Q: One aspartate stands out on this site: it is the only one there, on a helical surface dotted with lysines, arginines, glutamines and small nonpolar residues. The protein is an IstB-like ATP-binding domain-containing protein from Alphaproteobacteria, perhaps only one domain of it. What does a 93-residue minibinder need in order to sit well here?
Target: MMERQQILATMGELKLFGMKAAYDEIIKVALKRSHEPHQIVGDLLQAEISEKQARSIRYQMTIEGPMRS
Starting binder: MTEEEKKEILKKFDEESKNPEKAIKKALYYGKKLKKELEKEGKLSKKVELHLKQSEKNGKFGIRIIRGGGSSKEFADRAKRNAKLFLLYLLKQ

This is the structural model for those sequences.
């Protein structure tokens, strides 16, 4: 069984930074709410989708620069 | 939309979004208003529309996690930053 530390390190290695940043909170919520396993997986995926959108937006705003003429 | 109008929206957002949950809610609120303005100006591309749909899902997710578990400062600060980043993205369109 992969321990918490190994899970987080593997997420970092795979560049799943959204999952890594949200992992502890997702587990905390799941324990409090008695989530089913598929709900935990779904929350991790949603965290990663959210981070990838933010990264995409940051990149777009960087390469486009200030207001286009 | 004028640059002055954009600056006013950002000012109101900053005043109204003191905590992460409010920041997400206000980003969703102003996101809906900006969507209507972008439609009116012919600037609501498919790309922007997809980002709006995804941001609504992301916002609802963030609120659920914050309310469900009492989030860490790190998660909450990240959620607030991302909410504002999306608002800025819409204002630059």
């Amino acid at each position: 069984m992969m321990e918490r530390q190994q899970i987080l390190a593997t997420m970092g290695e795979l560049k799943l930074f959204g999952m890594k940043a949200a992992y502890d909170e997702i587990i905390k919520v799941a324990l409090k709410r008695s989530h089913e396993p598929h709900q935990i997986v779904g929350d991790l995926l949603q965290a990663e989708i959210s981070e990838k959108q933010a990264r995409s937006i940051r990149y777009q705003m960087t390469i486009e620069g200030p207001m286009r003429s | 939309m004028t640059e002055e109008e954009k600056k006013e929206i950002l000012k109101k957002f900053d005043e109204e979004s003191k905590n992460p949950e409010k920041a997400i809610k206000k980003a969703l609120y102003y996101g809906k208003k900006l969507k209507k303005e972008l439609e009116k100006e012919g600037k609501l591309s498919k790309k922007v529309e997809l980002h709006l749909k995804q941001s609504e899902k992301n916002g609802k997710f963030g609120i659920r996690i914050i309310r469900g578990g009492g989030s860490s400062k790190e998660f909450a600060d990240r959620a607030k930053r991302n909410a504002k980043l999306f608002l800025l993205y819409l204002l630059k369109q």

A: Take the starting interface first. The aspartate is target Asp43, and it meets two residues of the binder's helix 3: Phe61 packs against it and Arg64 forms a salt bridge with it. Further along helix 3, binder Asn58 hydrogen-bonds to target Gln46 and Gln53. The loop after that helix runs past target Glu25 and Lys28, and helix 4 lays Phe75, Leu85, Phe86 and Tyr89 over mostly nonpolar ground. Structures and binding effects alike are model predictions, plausible but not measured.

Q: Start in the loop. The mutant carries one change, Gly69 to Gln. What happens?

A: Computed binding goes down. In the template, the backbone of Gly69 hydrogen-bonds to target Lys28. Gln69 loses that bond and only grazes Lys28 and Lys32. Perhaps a side chain of this size disturbs a loop that glycine lets sit close. The template stays the starting design.

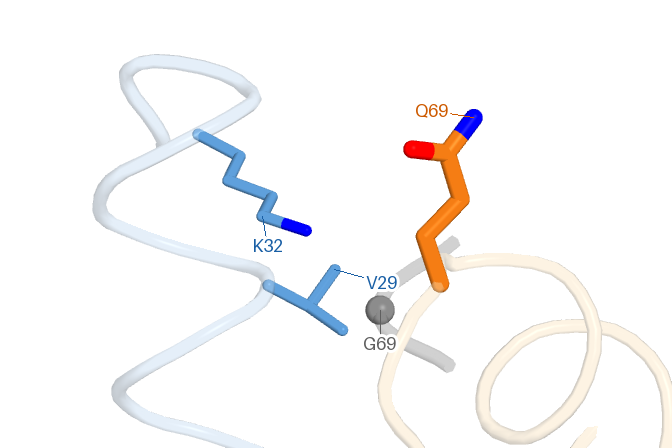
Gly69 to Gln beside target Val29 and Lys32, with the old side chain in gray, the new one in orange and the target's residues in blue. Only one of the repeated predictions is pictured each time, with dashes for its possible hydrogen bonds; the discussion ignores those that don't recur across predictions.

Q: Now helix 3, with His51 to Gln as the only change?

A: Computed binding goes up, and this mutant becomes the template. The contacts don't say why: His51 bonds to target Gln53 through both backbone and side chain, and Gln51 does the same. Binder Ser55 even loses its own hydrogen bond to Gln53. Because the change is made alone, though, the gain belongs to it.

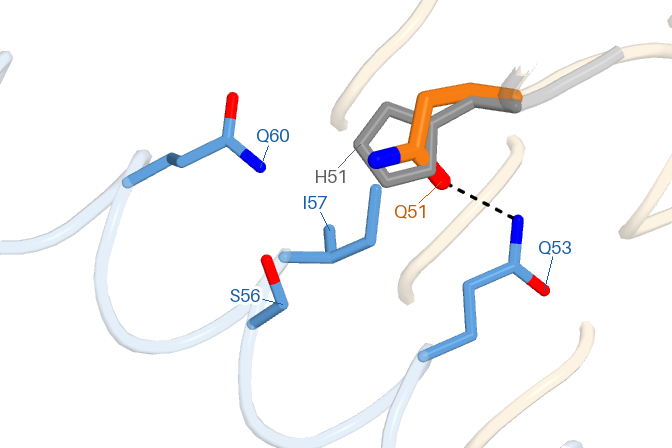
His51 to Gln, with target Gln53, Ser56, Ile57 and Gln60.

Q: Ser55 is one turn further along helix 3. What does Ser55 to Ala do?

A: Computed binding holds level, so the template keeps Ser55. Both side chains only skim target Gln53. The side-chain bond from binder Gln51 to Gln53 disappears, while its backbone bond remains. A serine with so little contact probably has little to lose when its hydroxyl goes.

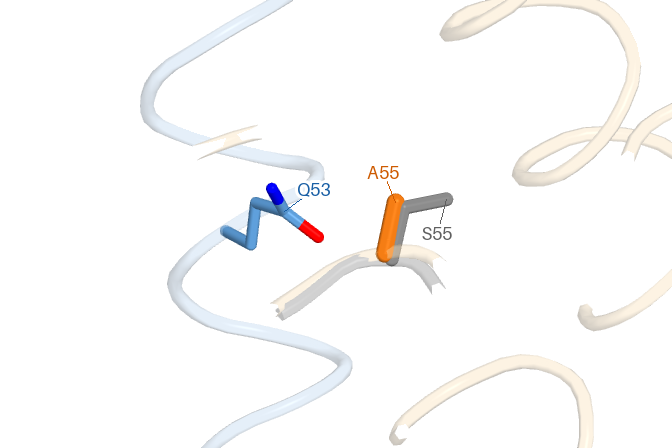
Ser55 to Ala, with target Gln53.

Q: With Gln51 in place, does Gly69 to Gln fare any differently?

A: No, computed binding goes down again. Gly69's backbone bond to target Lys28 is lost, and this time Gln69 packs against Lys32. That new contact doesn't appear to make up for the loss. The template is unchanged.

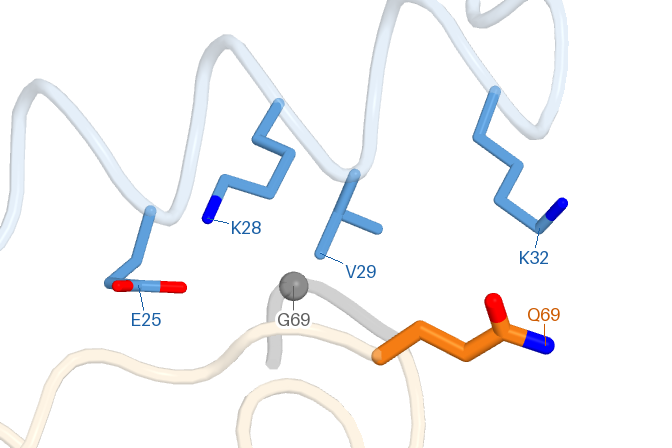
Gly69 to Gln, with target Glu25, Lys28, Val29 and Lys32.

Q: Next, a mutant with changes on both helices: Gln51 to Phe, Asn58 to Glu and Leu85 to Met?

A: Computed binding goes down sharply, and the template stands. Phe51 packs on target Gln53 and Ile57 but gives up Gln51's hydrogen bonds. Glu58 still touches Ser50 but loses Asn58's bonds to Gln46 and Gln53. Met85 keeps Ile57 and Arg58 and loses Ala54. Elsewhere, binder Lys47 drops its bond to Gln60. The lost polar contacts with the target's glutamines may matter most, but the three changes can't be separated.

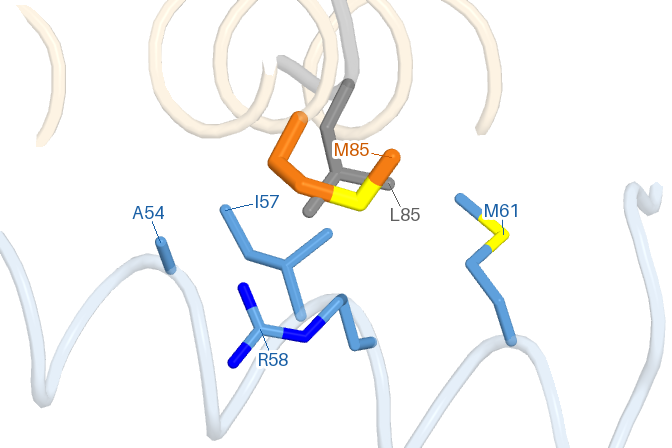
Leu85 to Met, with target Ala54, Ile57, Arg58 and Met61.

Q: What if Ser55 to Ala returns, joined by Ala76 to Leu and Asn82 to Asp on helix 4?

A: Computed binding goes up, and all three changes enter the template. Asn82 packs on target Ala54. Asp82 instead forms a salt bridge with Arg58, although it also sits near the like charge of Glu51. Neither residue at 76 has a steady target contact, and position 55 still only brushes Gln53. Binder Gly70 gains a backbone bond to Lys28. The new salt bridge is a likely contributor, but only Ser55 to Ala has been tried alone, where it makes no difference.

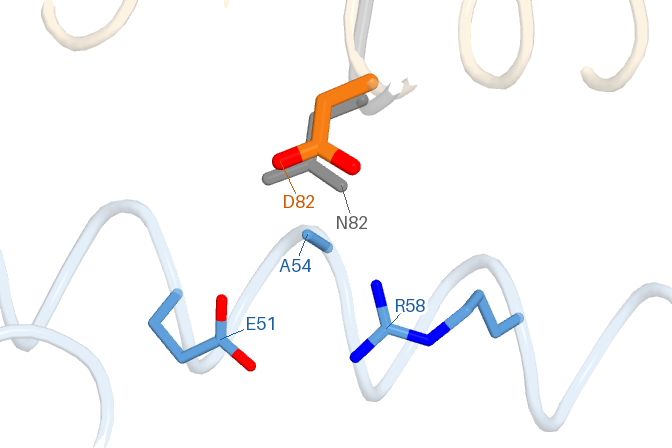
Asn82 to Asp, with target Glu51, Ala54 and Arg58.

Q: And Gly69 to Gln on this newer template?

A: Computed binding goes down once more, and the template stays. Gly69 now has no steady contact to lose, and Gln69 lightly touches target Val29 and Lys32. What goes missing is next door: Gly70's backbone bond to Lys28. The longer side chain may be unsettling its neighbor.

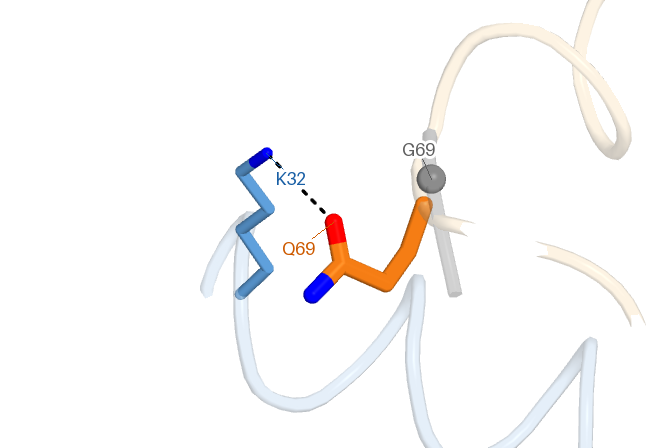
Gly69 to Gln, with target Lys32.

Q: Consider Gly70 to Gln in the loop, together with Tyr89 to Ser and Gln93 to Lys near the binder's end?

A: Computed binding falls a long way, so none of these is kept. Tyr89 packs on target Ile57, Gln60 and Met61 and hydrogen-bonds to Gln60; Ser89 only brushes Ile57 and Met61. Gln70 keeps the backbone bond to Lys28. Lys93 loses the light touches that Gln93 makes with Glu64 and Ser69, and binder Lys47 loses its bond to Gln60. Swapping a large aromatic ring for a small polar side chain is the likeliest cost, though the mutant doesn't isolate it.

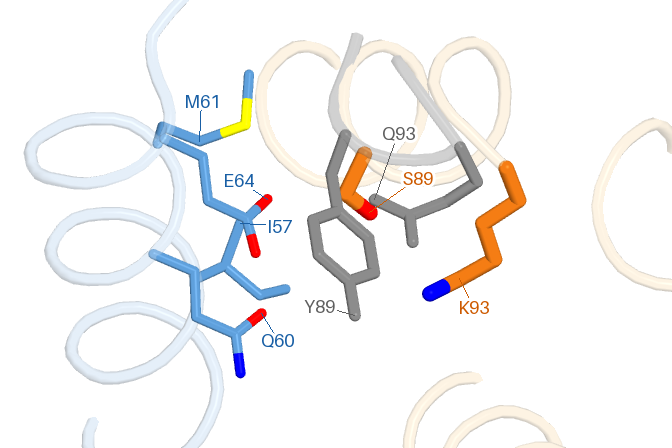
Tyr89 to Ser and Gln93 to Lys, with target Ile57, Gln60, Met61 and Glu64.

Q: The next mutant combines Gly68 to Pro and Ser71 to Ala in the loop with Leu85 to Val on helix 4. What follows?

A: Computed binding goes up, and the template takes on all three. Pro68 keeps the backbone bond to target Lys32, and Ala71 skims Glu25 just as Ser71 does. Val85 touches Ile57, Arg58 and Met61 more lightly than Leu85 packs on the first two. The contacts don't account for the gain. Proline may help by stiffening the loop, but no change here is tested alone.

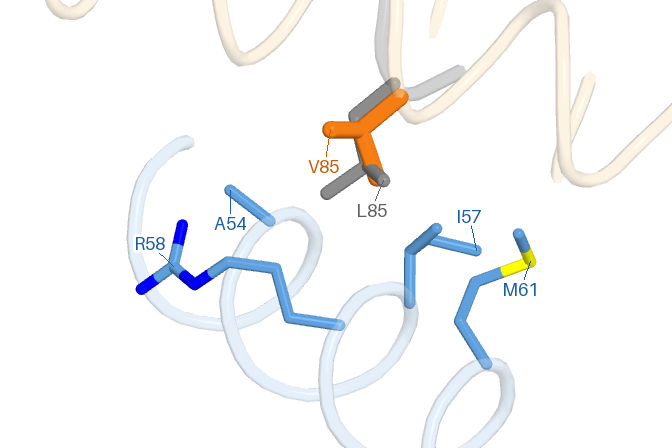
Leu85 to Val, with target Ala54, Ile57, Arg58 and Met61.

Q: Suppose bulk is added around the loop: Gly62 to Trp, Gly69 to Gln and Gly70 to Lys?

A: Computed binding goes down, despite a richer list of contacts, and the template holds. Trp62 packs on target Ala22, Ala47 and Ser50 and hydrogen-bonds to Ser50, where Gly62 has no steady contact. Gln69 bonds to the backbone of Glu25 and packs on Lys28 and Val29. Lys70 keeps the backbone bond to Lys28. In exchange, Asn58 loses its bond to Gln46, and Ser72 loses its side-chain bond to Glu25. Bulk in place of three glycines may push established contacts aside.

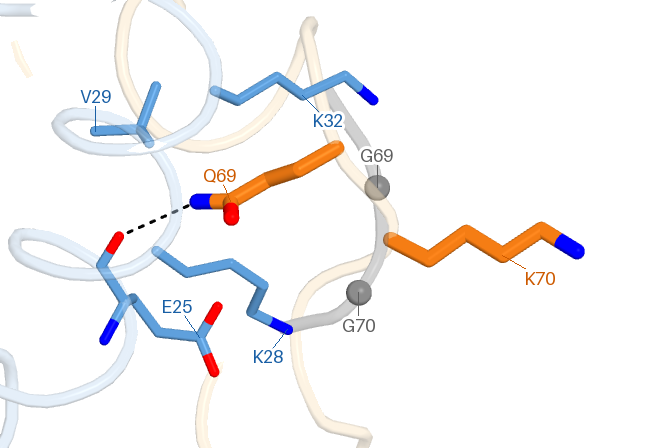
Gly69 to Gln and Gly70 to Lys, with target Glu25, Lys28, Val29 and Lys32.

Q: What about Gln51 to Thr with two larger loop residues, Ala71 to Ile and Ser72 to Tyr?

A: Computed binding drops heavily, and the template is kept. Thr51 retains the backbone bond to target Gln53 and adds packing on Ile57. Ile71 bonds through its backbone to Glu25 and packs on Lys28. Tyr72 spreads over Asp24, Glu25 and Lys28 but loses Ser72's side-chain bond to Glu25. On helix 4, Phe86 comes off Ile57 and Tyr89 comes off Gln60. The larger loop residues may gain their contacts at helix 4's expense, though the blame can't be divided.

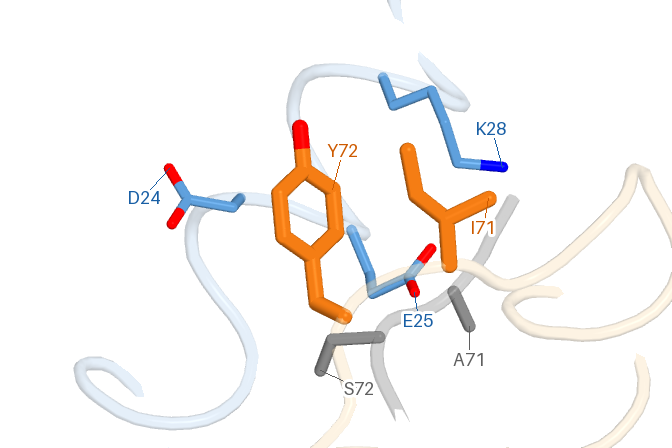
Ser72 to Tyr and Ala71 to Ile, with target Asp24, Glu25 and Lys28.

Q: Now the residue that meets Asp43. The mutant has Phe61 to Met, with Gln54 to Ala and Gly69 to Ala?

A: Computed binding goes down by a large margin, so the template doesn't move. Phe61 packs on target Asp43, Gln46 and Ala47; Met61 in the binder holds only the last two. Ala54 barely reaches Gln53, which Gln54 packs against, and position 69 grazes Lys32 either way. Methionine lacks phenylalanine's flat ring and may fill this spot less well, but it shares the mutant with two other changes.

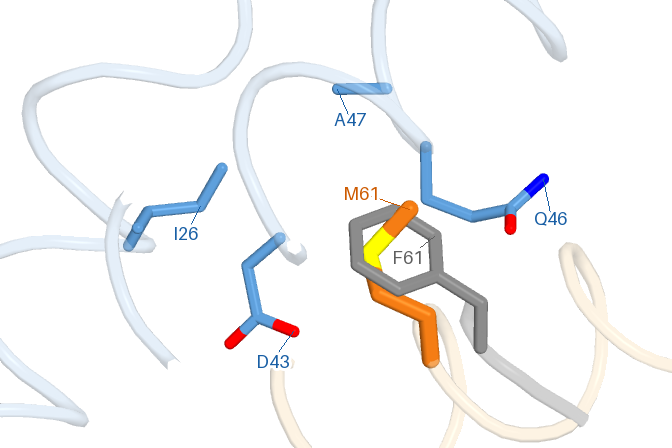
Phe61 to Met, with target Ile26, Asp43, Gln46 and Ala47.

Q: Does keeping the ring help? Here Phe61 to Tyr comes with Asn58 to Gly and Tyr89 to Leu.

A: Computed binding still goes down steeply, and the template remains. Tyr61 keeps all of Phe61's contacts and adds target Ile26. Gly58, however, loses Asn58's hydrogen bonds to Gln46 and Gln53, and Leu89 loses Tyr89's contact with Gln60. Losing the polar side chain at 58 is a plausible cause, but the mutant can't single it out.

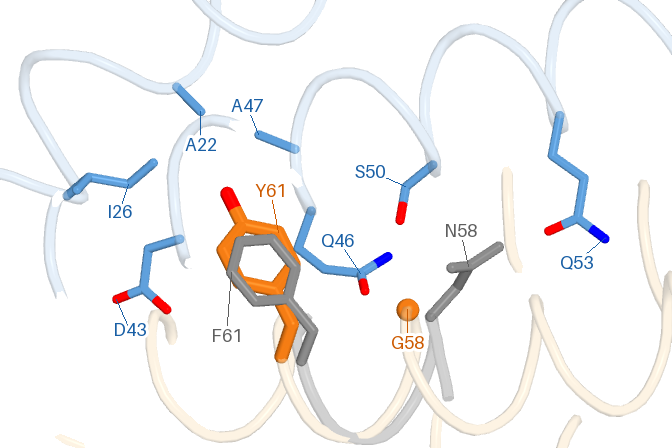
Phe61 to Tyr and Asn58 to Gly, with target Ala22, Ile26, Asp43, Gln46, Ala47, Ser50 and Gln53.

Q: Another set on the same surface: Asn58 to His, Phe61 to Leu and Asp82 to Tyr?

A: Computed binding goes far down, and nothing is carried forward. The model doesn't settle on a trustworthy arrangement, so the new contacts can't be read. The template's side are clear: Asn58 bonds to target Gln46 and Gln53, Phe61 packs around Asp43, and Asp82 pairs with Arg58. Tyrosine can't supply aspartate's negative charge, which may be part of the loss.

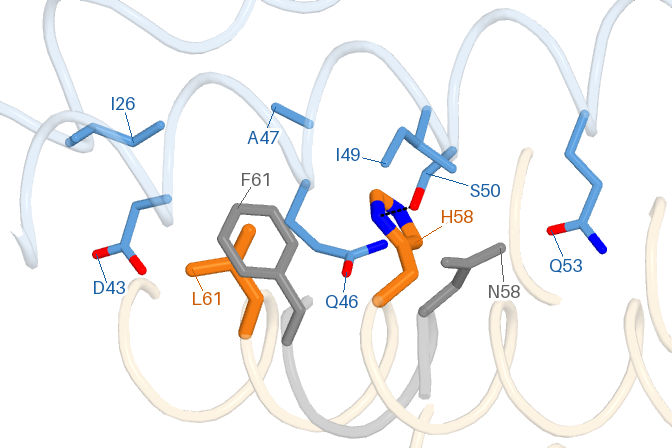
Phe61 to Leu and Asn58 to His, with target Ile26, Asp43, Gln46, Ala47, Ile49, Ser50 and Gln53.

Q: What if the charged partners go too, with Phe61 to His, Arg64 to Ile and Asp82 to Thr?

A: Computed binding goes down severely, and the template stays. His61 keeps Phe61's packing and adds a hydrogen bond to target Asp43. Ile64 merely brushes Val29, so Arg64's salt bridge with Asp43 is gone. Thr82 hydrogen-bonds to Arg58 but can't form Asp82's salt bridge. Removing two opposite-charge pairings is the likeliest harm, with the share of each unknown.

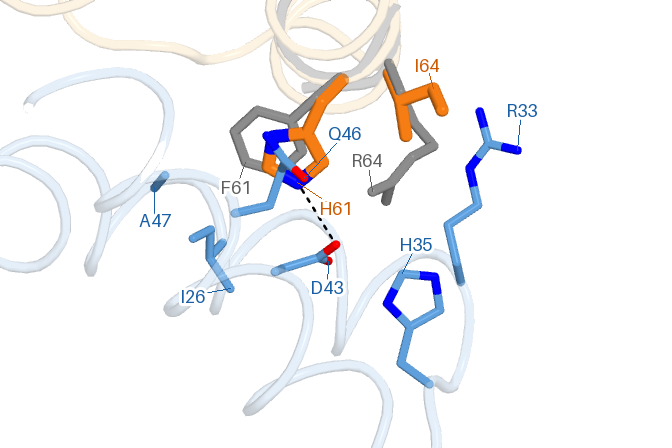
Phe61 to His and Arg64 to Ile, with target Ile26, Arg33, His35, Asp43, Gln46 and Ala47.

Q: On helix 4, how does a mutant with Arg78 to Lys, Phe86 to Leu and Lys92 to Leu do?

A: Computed binding stays about where it is, and the template is retained. Lys78 forms a salt bridge with target Glu51, which Arg78 only grazes. Leu86 touches Ile57 more lightly than Phe86 does. Leu92 still packs on Met61 but loses Pro66 and the bond to Gly65's backbone. The gained charge pairing may offset the weaker contacts, though a level result can hide opposing effects.

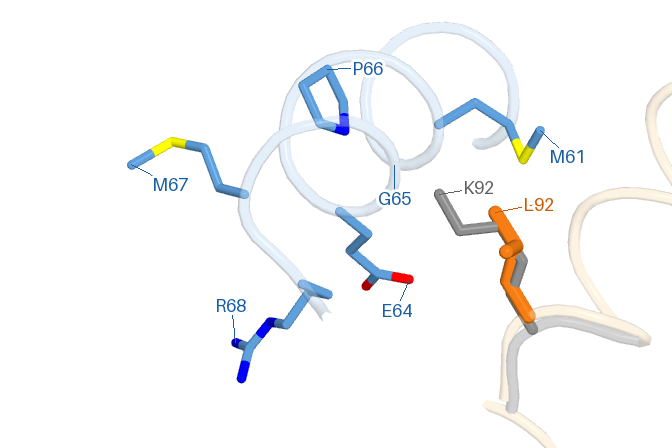
Lys92 to Leu, with target Met61, Glu64, Gly65, Pro66, Met67 and Arg68.

Q: And Phe61 to Tyr again, this time with Arg81 to Lys and Lys92 to Pro?

A: Computed binding goes down by a wide margin, leaving the template as it is. No reliable arrangement emerges, so the new contacts are unknown. In the template, Phe61 packs by target Asp43, Arg81 sits near the like charge of Arg58, and Lys92 packs on Met61 and Pro66 and bonds to Gly65's backbone. Proline tends to disrupt helices, so Lys92 to Pro is a suspect, but not an isolated one.

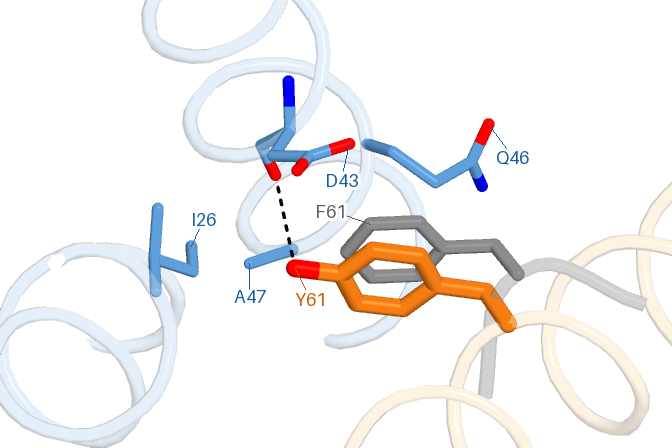
Phe61 to Tyr, with target Ile26, Asp43, Gln46 and Ala47.

Q: With Pro68 now beside it, is Gly69 to Gln any better alone?

A: Computed binding goes down here as well, and the template is unchanged. Gly69 grazes target Lys32; Gln69 lightly touches Glu25, Lys28, Val29 and Lys32, and binder Ala71 packs on Glu25. More contact doesn't bring a better result, and the contacts don't explain why.

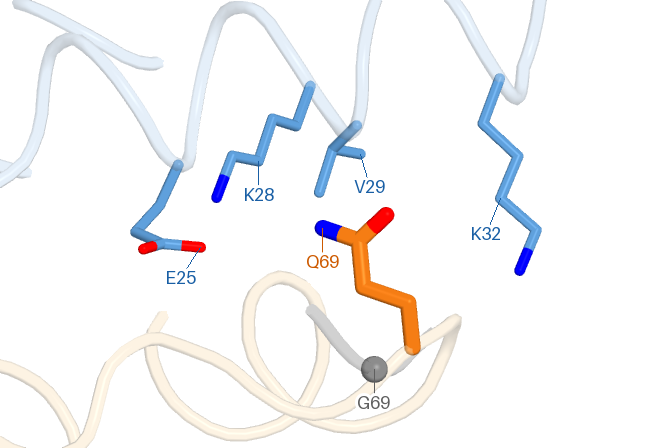
Gly69 to Gln, with target Glu25, Lys28, Val29 and Lys32.

Q: Finally, what if side chains are cut back, with Lys57 to Gln, Phe61 to Gly and Val85 to Ala?

A: Computed binding goes down, and the template stands. Gly61 leaves only a faint touch on target Gln46 where Phe61 packs on Asp43, Gln46 and Ala47. Ala85 keeps only a light contact with Ile57, and position 57 brushes Gln46 before and after. The missing ring at 61 is the largest visible loss, and probably a costly one.

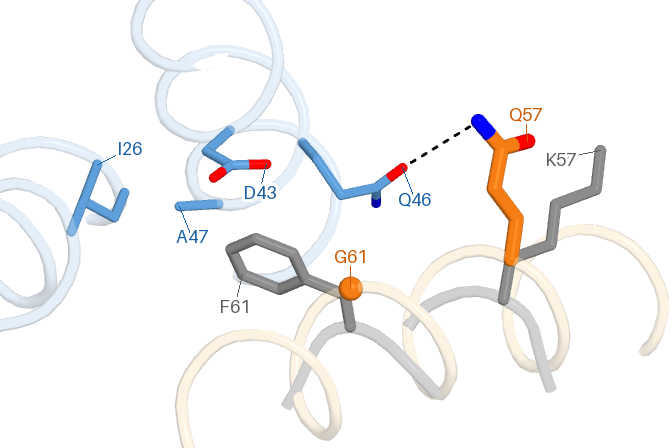
Phe61 to Gly and Lys57 to Gln, with target Ile26, Asp43, Gln46 and Ala47.

Q: Which design stands at the end?

A: The best is the template set by the Pro68, Ala71 and Val85 mutant, which also carries Gln51, Ala55, Leu76 and Asp82. Its computed binding is far above the start's, and its predicted interface is confident.
Final binder: MTEEEKKEILKKFDEESKNPEKAIKKALYYGKKLKKELEKEGKLSKKVELQLKQAEKNGKFGIRIIRPGGASKEFLDRAKRDAKVFLLYLLKQ

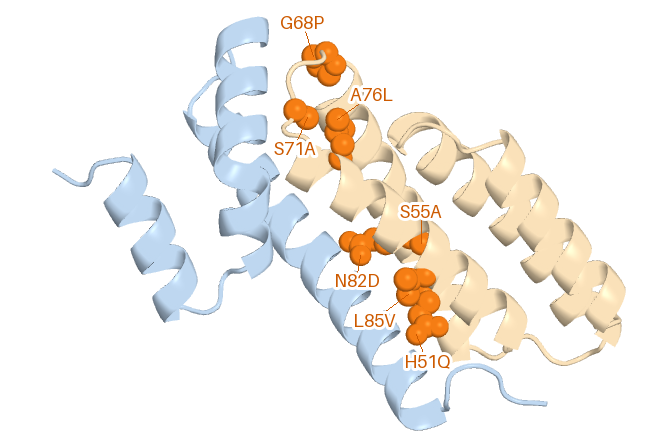
The whole final complex, with the target in pale blue, the binder in pale orange and the side chains that differ from the start as orange spheres.

Q: So what does this target want from a binder?

A: On helix 3, the predictions favor Phe61 against Asp43, Gln46 and Ala47. Mutants with Met, Tyr, Leu, His or Gly there all go down, though always with other changes aboard. They also favor Asn58, whose polar side chain reaches Gln46 and Gln53, and Arg64, whose positive charge answers Asp43; the evidence for both comes from combined changes. At 51, Gln beats His in a clean comparison.

On helix 4, a negative charge at 82 suits Arg58, and a large aromatic at 89 suits Ile57, Gln60 and Met61. Position 85 does well with Val, while Met and Ala appear only in losing combinations. Positions 78, 86 and 92 accept Lys, Leu and Leu together, but Pro at 92 is a risk.

In the loop, the clearest advice is to keep Gly69: Gln there lowers computed binding on every template tried. Pro68 and Ala71 belong to a winning set, while bulky loop residues come with losses. Avoid giving up the charge pairs with Asp43 and Arg58, and don't judge a change by its number of contacts, since several mutants gain contacts and still go down.